# Shaping a minibinder against limonene-1,2-epoxide hydrolase

A phenylalanine set between two prolines marks this binding site on bacterial limonene-1,2-epoxide hydrolase. It sits in a loop, beside a largely hydrophobic surface. A 90-residue minibinder was varied against this site, but binding was never measured: all structures and outcomes here are computed predictions.

Target sequence: MSTDPTKTAMTFFGHWNTGHIDEAIAMLSEVVLYDNVPFPNIVGRENVRKFHRDFGIGTTFTVDWTVTQIAAAGNVVLNERLDVFLHEGGGKIILPVMGTLTVVEGAITVWRDYFDPSDFNRQLALIGK

Starting binder sequence: GGGDLSGLTPEELEAYIEDLRRQIRETKQQIAKAAAEVAELERQVKNTPPGSPERKKLERQLKKKKSQRDLLKIKLIFLEMQLARAIRHQ

The binder's second helix lay across the site. Its Ser67 sat by the target's Glu88, its Ile74 and Phe78 met target aromatics including Phe55, and its Met81, Gln82 and Arg85 reached that loop phenylalanine, Phe39. Each variant was made from, and compared with, the best design so far, called the baseline.

## The aromatic patch and its flanks

Phe78Met replaced a binder ring that rested against the target's Phe39, Phe55, Pro117, Phe120 and Asn121. This change improved predicted affinity and entered the baseline. Methionine touched the same residues, so the contacts alone did not explain the gain, though a flexible chain may have settled more easily in this pose.

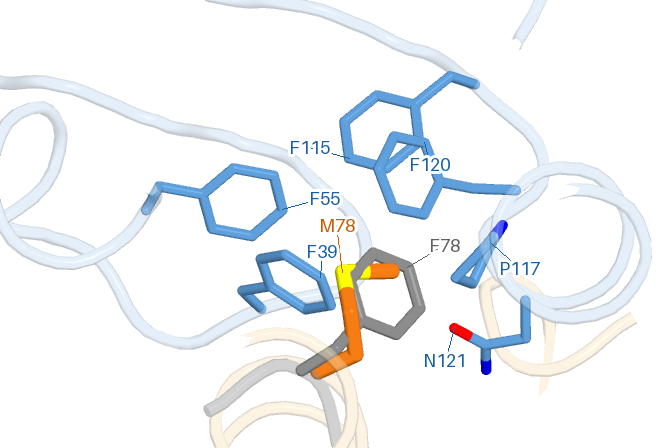
Phe78Met, with the old side chain gray, the new one orange and target residues, including Phe39, Phe55 and Phe120, blue. Each close-up shows one of several predicted models, with close polar atoms joined by dashes; the description keeps to bonds found in a majority of the models.

Met81Leu, Gln82Glu and Arg85His changed three binder residues around the target's Phe39, with Gln82 also hydrogen-bonded to target Asn121 and Arg85 to the target's Val37 backbone. The modelled interaction was essentially undisturbed, and the baseline stood. Leu81 reached target Phe51, Glu82 kept the Asn121 bond and His85 bonded to the target's Pro38 backbone, suggesting a roughly even exchange.

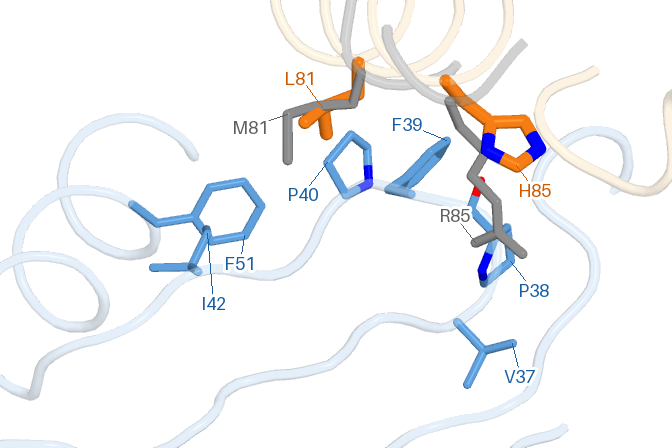
Met81Leu and Arg85His beside the target's Pro38, Phe39, Pro40 and Phe51.

Gly2Ser and Ser67Arg were combined with Met81Leu. Gly2, in the binder's N-terminal loop, had made a backbone hydrogen bond to target Ser118, Ser67 had bonded to target His87 and Glu88, and Met81 had touched target Phe39 and Pro40. If these changes were made, the model indicated, binding would be compromised. Ser2 found no steady partner, and Arg67 engaged Glu88 but not His87. Since Leu81 had been tolerated in other company, the other two changes were likelier causes.

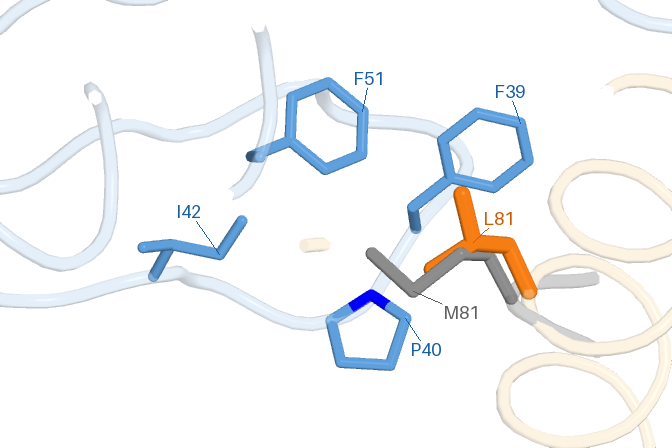
Met81Leu among the target's Phe39, Pro40, Ile42 and Phe51.

Ser67His, Leu71Phe and Ile74Asn altered successive turns of the binder helix. Beside the serine's hydrogen bonds, Leu71 had covered target His87 and Ile127, and Ile74 target Phe55, Thr60, Phe61 and Leu124. What happened to predicted binding was that it fell sharply. The binder adopted a different pose, with His67 and Phe71 against target Phe39 and Asn74 near target Asn121. Together, the changes probably spoiled the helix's original fit.

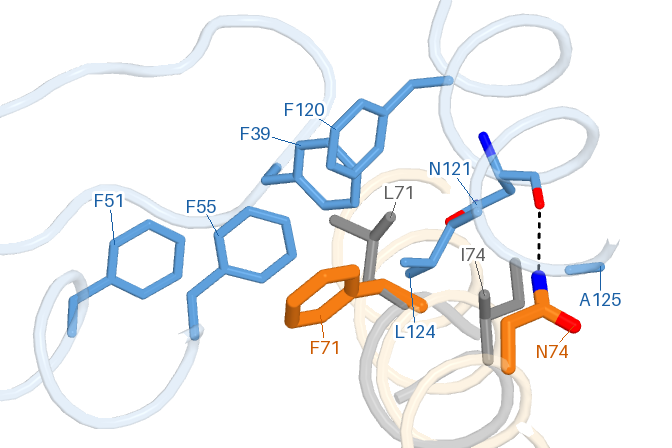
Leu71Phe and Ile74Asn near the target's Phe39, Phe55 and Leu124, with the old binder laid onto the new pose.

Gly3Ser, Ile74Met and Arg88Phe changed the same well-packed isoleucine and two marginal binder residues: Gly3 had grazed target Pro38 and Pro117, and Arg88 target Pro40. For this variant, predicted binding was far lower. No reliable pose emerged, leaving no new contacts to interpret. Position 74 had the most packing to lose, which made it the main suspect.

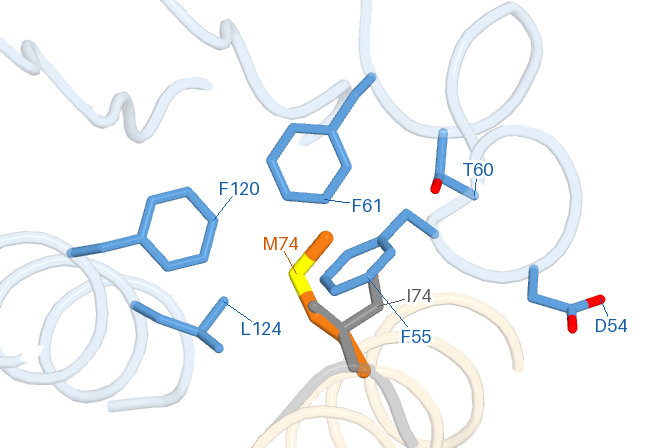
Ile74Met with the target's Phe55, Thr60, Phe61 and Leu124.

Asp70Asn, Ile74Leu and Gln82Arg came together. The binder's Asp70 had sat near the like-charged target Glu88, Ile74 on the aromatic patch, and Gln82 against target Phe39, Pro117 and Asn121. The combination greatly weakened predicted affinity. Leu74 no longer reached target Thr60, while Asn70 and Arg82 made only glancing contact. Any relief of charge repulsion was apparently outweighed by lost packing and hydrogen bonding.

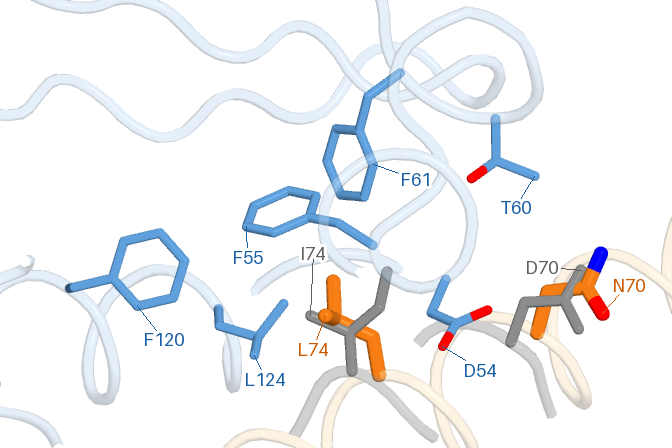
Ile74Leu and Asp70Asn near the target's Phe55, Thr60 and Phe61.

Gly3Phe, Met78His and Gln82Phe placed rings at the binder's lightly engaged Gly3, at Met78 among the target aromatics, and at Gln82, the partner of target Asn121. Due to these changes, the modelled interaction was severely undermined. Phe3 bonded through its backbone to target Ser118 and Phe82 kept the glutamine's neighbours, but His78 lost target Phe39, Phe55 and Pro117. A polar imidazole may have suited that oily surface poorly, although it was not tested alone.

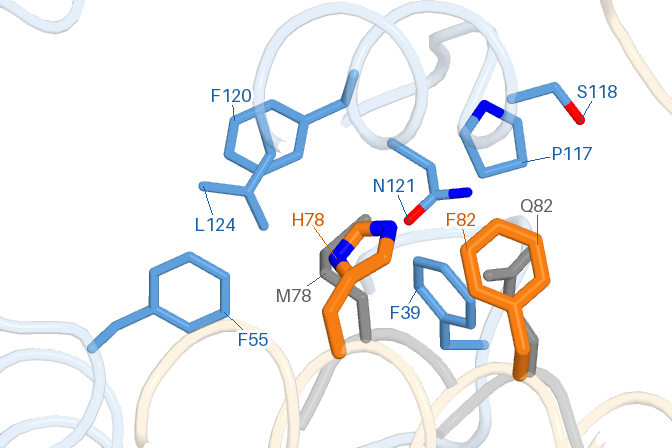
Met78His and Gln82Phe beside the target's Phe39, Phe55, Phe120 and Asn121.

## Along the helix, between the target's loops

Arg85Phe replaced the binder arginine that bonded to the target's Val37 backbone and lay against its Pro38 and Phe39. If this change were made, binding would be expected to stay about the same, so it was not kept. The ring preserved the packing without the hydrogen bond, suggesting that the bond was dispensable.

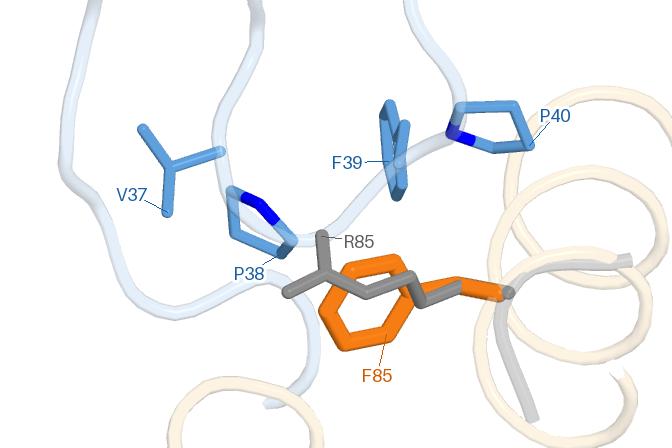
Arg85Phe along the target's Val37, Pro38, Phe39 and Pro40.

Ser67Thr added a methyl group to the binder serine that bonded to target His87 and Glu88. Predicted binding went down steeply. Thr67 leaned on target His87 and Ile127 without either bond, and contacts were lost as far along the binder as Gln82 and Ala84. A branched side chain here probably nudged the whole helix.

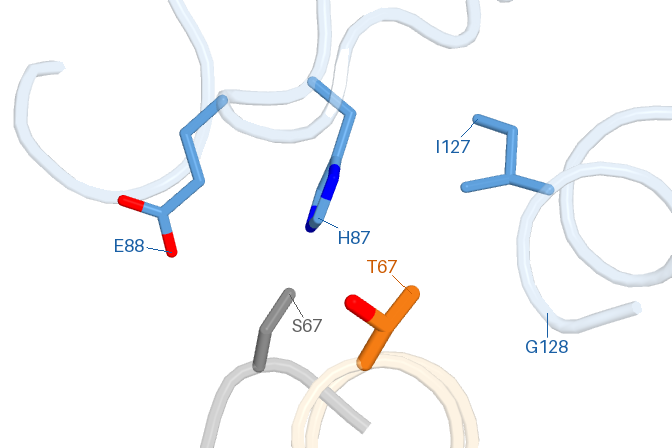
Ser67Thr near the target's His87, Glu88 and Ile127.

Ile74His changed only the binder residue nestled among target Phe55, Thr60, Phe61 and Leu124. For this change, computed binding was much lower. The binder could not be placed with confidence, plausibly because a polar ring could not substitute for a compact hydrocarbon on this patch.

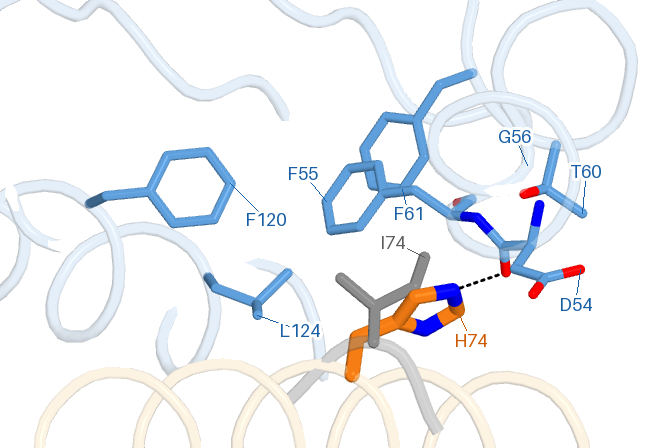
Ile74His with the target's Phe55, Phe61, Phe120 and Leu124.

Ile74Thr, Lys75Glu and Ile77Lys changed that isoleucine along with the binder's Lys75, which had brushed target Leu124, and Ile77, which had rested on target Asp54 and Phe55. The set weakened predicted affinity. Lys77 formed a salt bridge with Asp54 and Glu75 lay against target Leu124 and Ala125, but Thr74 retained only Phe55. The new charge pair apparently did not repay the lost hydrophobic contact.

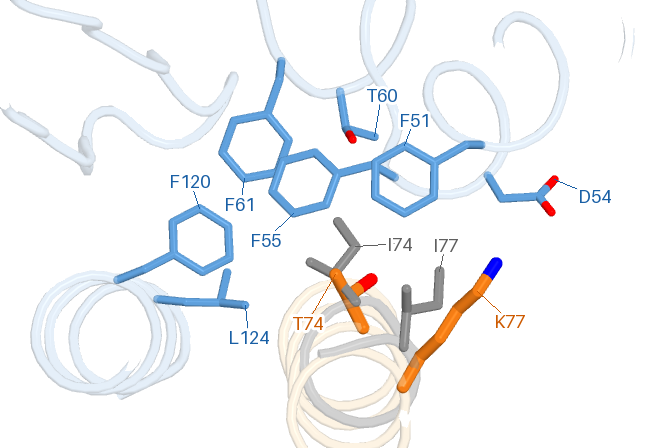
Ile74Thr and Ile77Lys beside the target's Asp54, Phe55 and Phe61.

Asn47Asp, at a position in the binder's first helix with no steady target contact, accompanied Gln82Glu and Arg85His, which replaced the hydrogen-bond partners of target Asn121 and Val37. The computed interaction was largely undisturbed, and the baseline stayed. Asp47 remained unengaged, while Glu82 and His85 again bonded to target Asn121 and Pro38, suggesting that this edge accepted alternative polar groups.

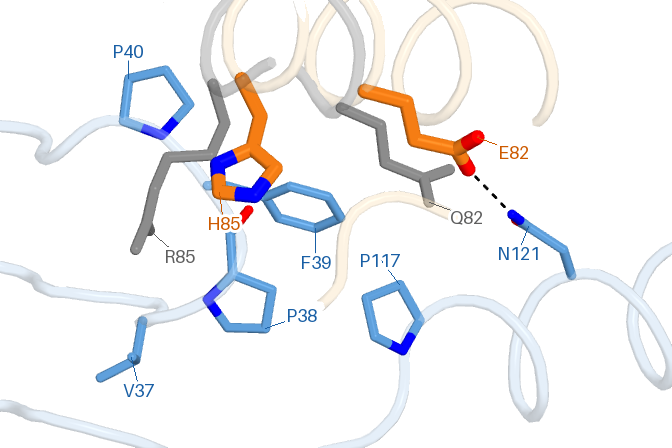
Arg85His and Gln82Glu near the target's Val37, Pro38, Phe39 and Asn121.

Ala84Leu enlarged a binder residue that touched target Pro40. Were this change made, the prediction ran, binding would be about the same, and it was not carried forward. Leucine still reached only Pro40, so its extra bulk seemed to find nothing more to cover.

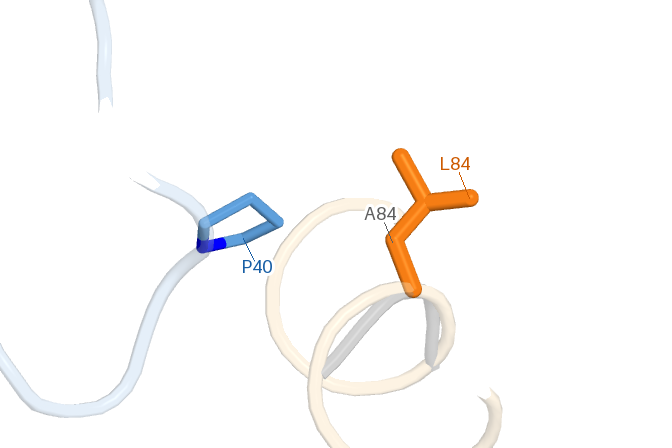
Ala84Leu beside the target's Pro40.

## The central helical face

Gly2Asp, Leu71Ile and Met78Phe changed the binder glycine bonded to target Ser118, the leucine on target His87 and Ile127, and the methionine among the target aromatics. Predicted binding dropped a long way. Asp2 merely skimmed Ser118, Ile71 added target Leu124 and Gly128, and Phe78 kept the same partners, while the binder's Ala84 and Arg85 lost contacts with the target's Phe39 loop. Undoing the earlier gain at position 78 probably contributed, but its share was unknown.

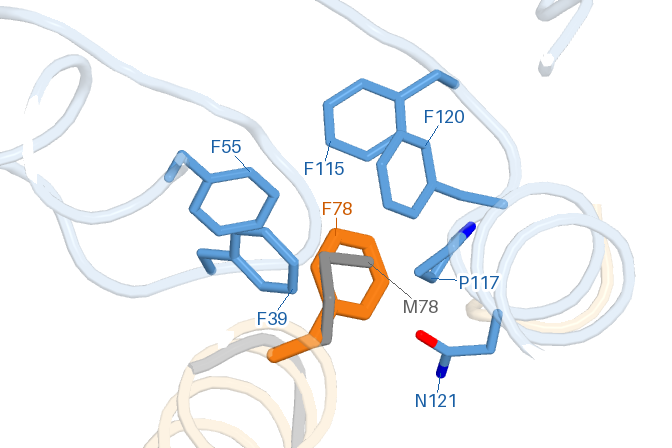
Met78Phe among the target's Phe39, Phe55, Pro117 and Phe120.

Leu71Val, Met78Tyr and Gln82Phe changed the same binder leucine and methionine, on target Ile127 and the aromatic patch respectively, plus the glutamine bonded to target Asn121. For this variant, predicted binding was higher, and all three changes entered the baseline.

The pose shifted. Val71 lay against target Leu124, Ile127 and Gly128, Tyr78 against target Phe39, Phe51 and Phe120, and Phe82 against target Phe39 and Pro40. The binder's N-terminal glycines also gained backbone hydrogen bonds to target Asp35, Val37 and Asn41. A smaller residue at one end and two rings at the other may have reseated the helix, but no single change could be credited.

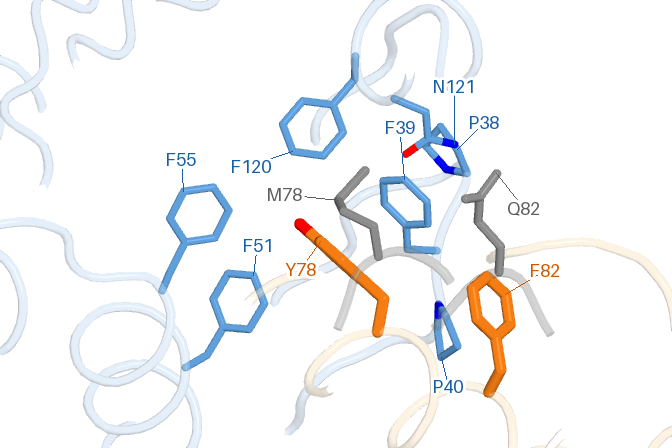
Met78Tyr and Gln82Phe with the target's Phe39, Pro40, Phe51 and Phe120.

## The rim and the binder's N-terminus

Lys63Arg changed a binder lysine that rested on Gly89 in a target loop. It left predicted affinity about as it was and was not adopted. Arginine made no lasting contact, suggesting that this peripheral touch was worth little.

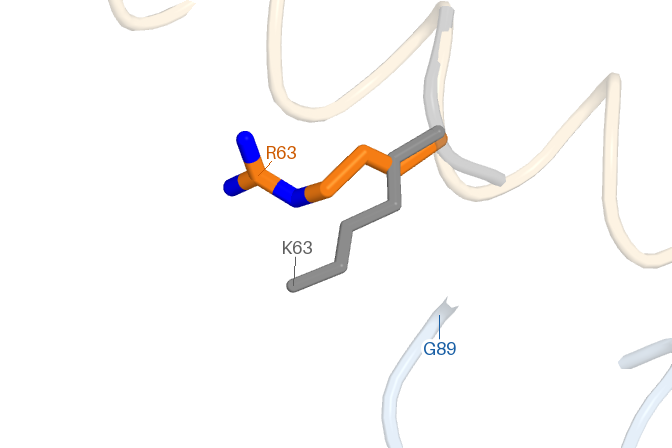
Lys63Arg near the target's Gly89.

Met81Ala trimmed a binder side chain that now touched target Pro40, Ile42 and Phe51. The modelled interaction was practically undisturbed, and methionine stayed in the baseline. Alanine kept only Pro40, so the neighbouring binder rings may have supplied enough packing in this region.

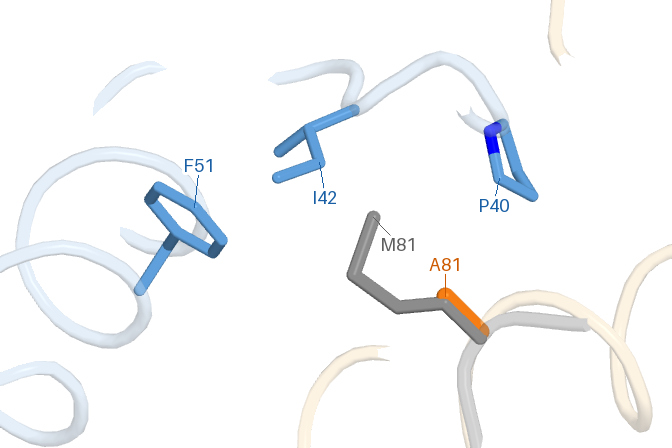
Met81Ala with the target's Pro40, Ile42 and Phe51.

Gly1Leu changed the binder's first residue, whose backbone bonded to target Asp35 and Asn41. If it were made, binding would be expected to remain much the same, so the baseline held. Leu1 had no steady contact, and the binder's Gly2 lost its backbone bonds to target Val37 and Phe39. Such bonds from a flexible tail probably added little.

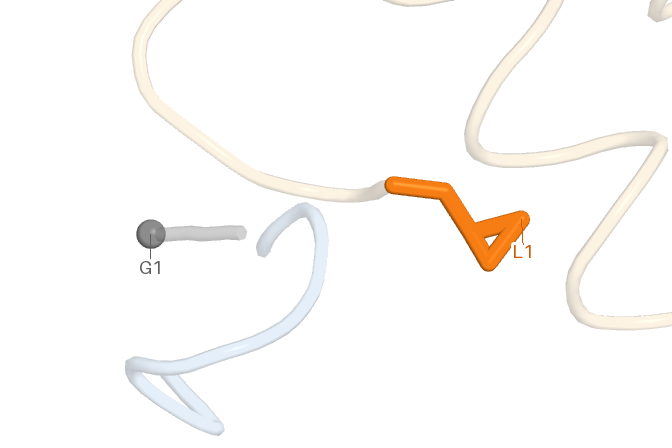
Gly1Leu, with the old binder laid onto the new pose and no target residue near enough to draw.

## The whole interface

The best design carried Leu71Val, Phe78Tyr and Gln82Phe relative to the start. It was predicted to bind far better than the starting binder, with a confidently modelled interface.

Final binder sequence: GGGDLSGLTPEELEAYIEDLRRQIRETKQQIAKAAAEVAELERQVKNTPPGSPERKKLERQLKKKKSQRDVLKIKLIYLEMFLARAIRHQ

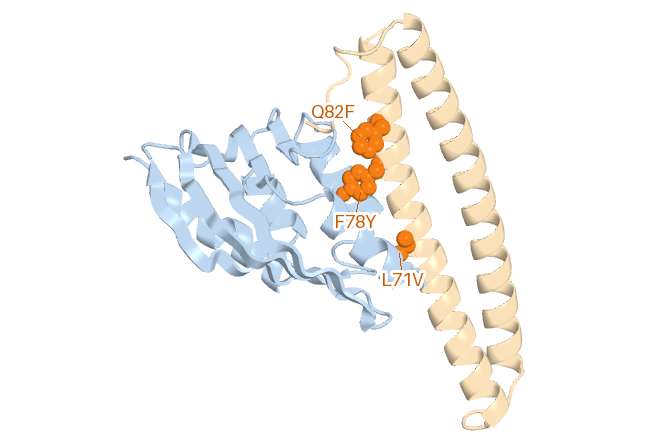
The final complex, with the target pale blue, the binder pale orange and side chains that differ from the start as orange spheres.

The predictions favored a hydrophobic helical face running from the target's Ile127 to its Phe39 loop. Binder position 74 called for isoleucine against target Phe55, Phe61 and Leu124: every variant replacing it fared worse, although only histidine was tried alone. Position 67 favored a small serine, perhaps for its size, since its hydrogen bonds were absent from the best design. Val71, Tyr78 and Phe82 were favored as a set, with both rings on target Phe39, while in the earlier pose methionine outperformed phenylalanine at 78.

Binder positions 1, 63, 81, 84 and 85 each tolerated a single change without predicted gain. The predictions argued against branching or bulk at 67, against polar residues at 74 and, less certainly, against histidine at 78 or giving up central packing for a salt bridge at the edge.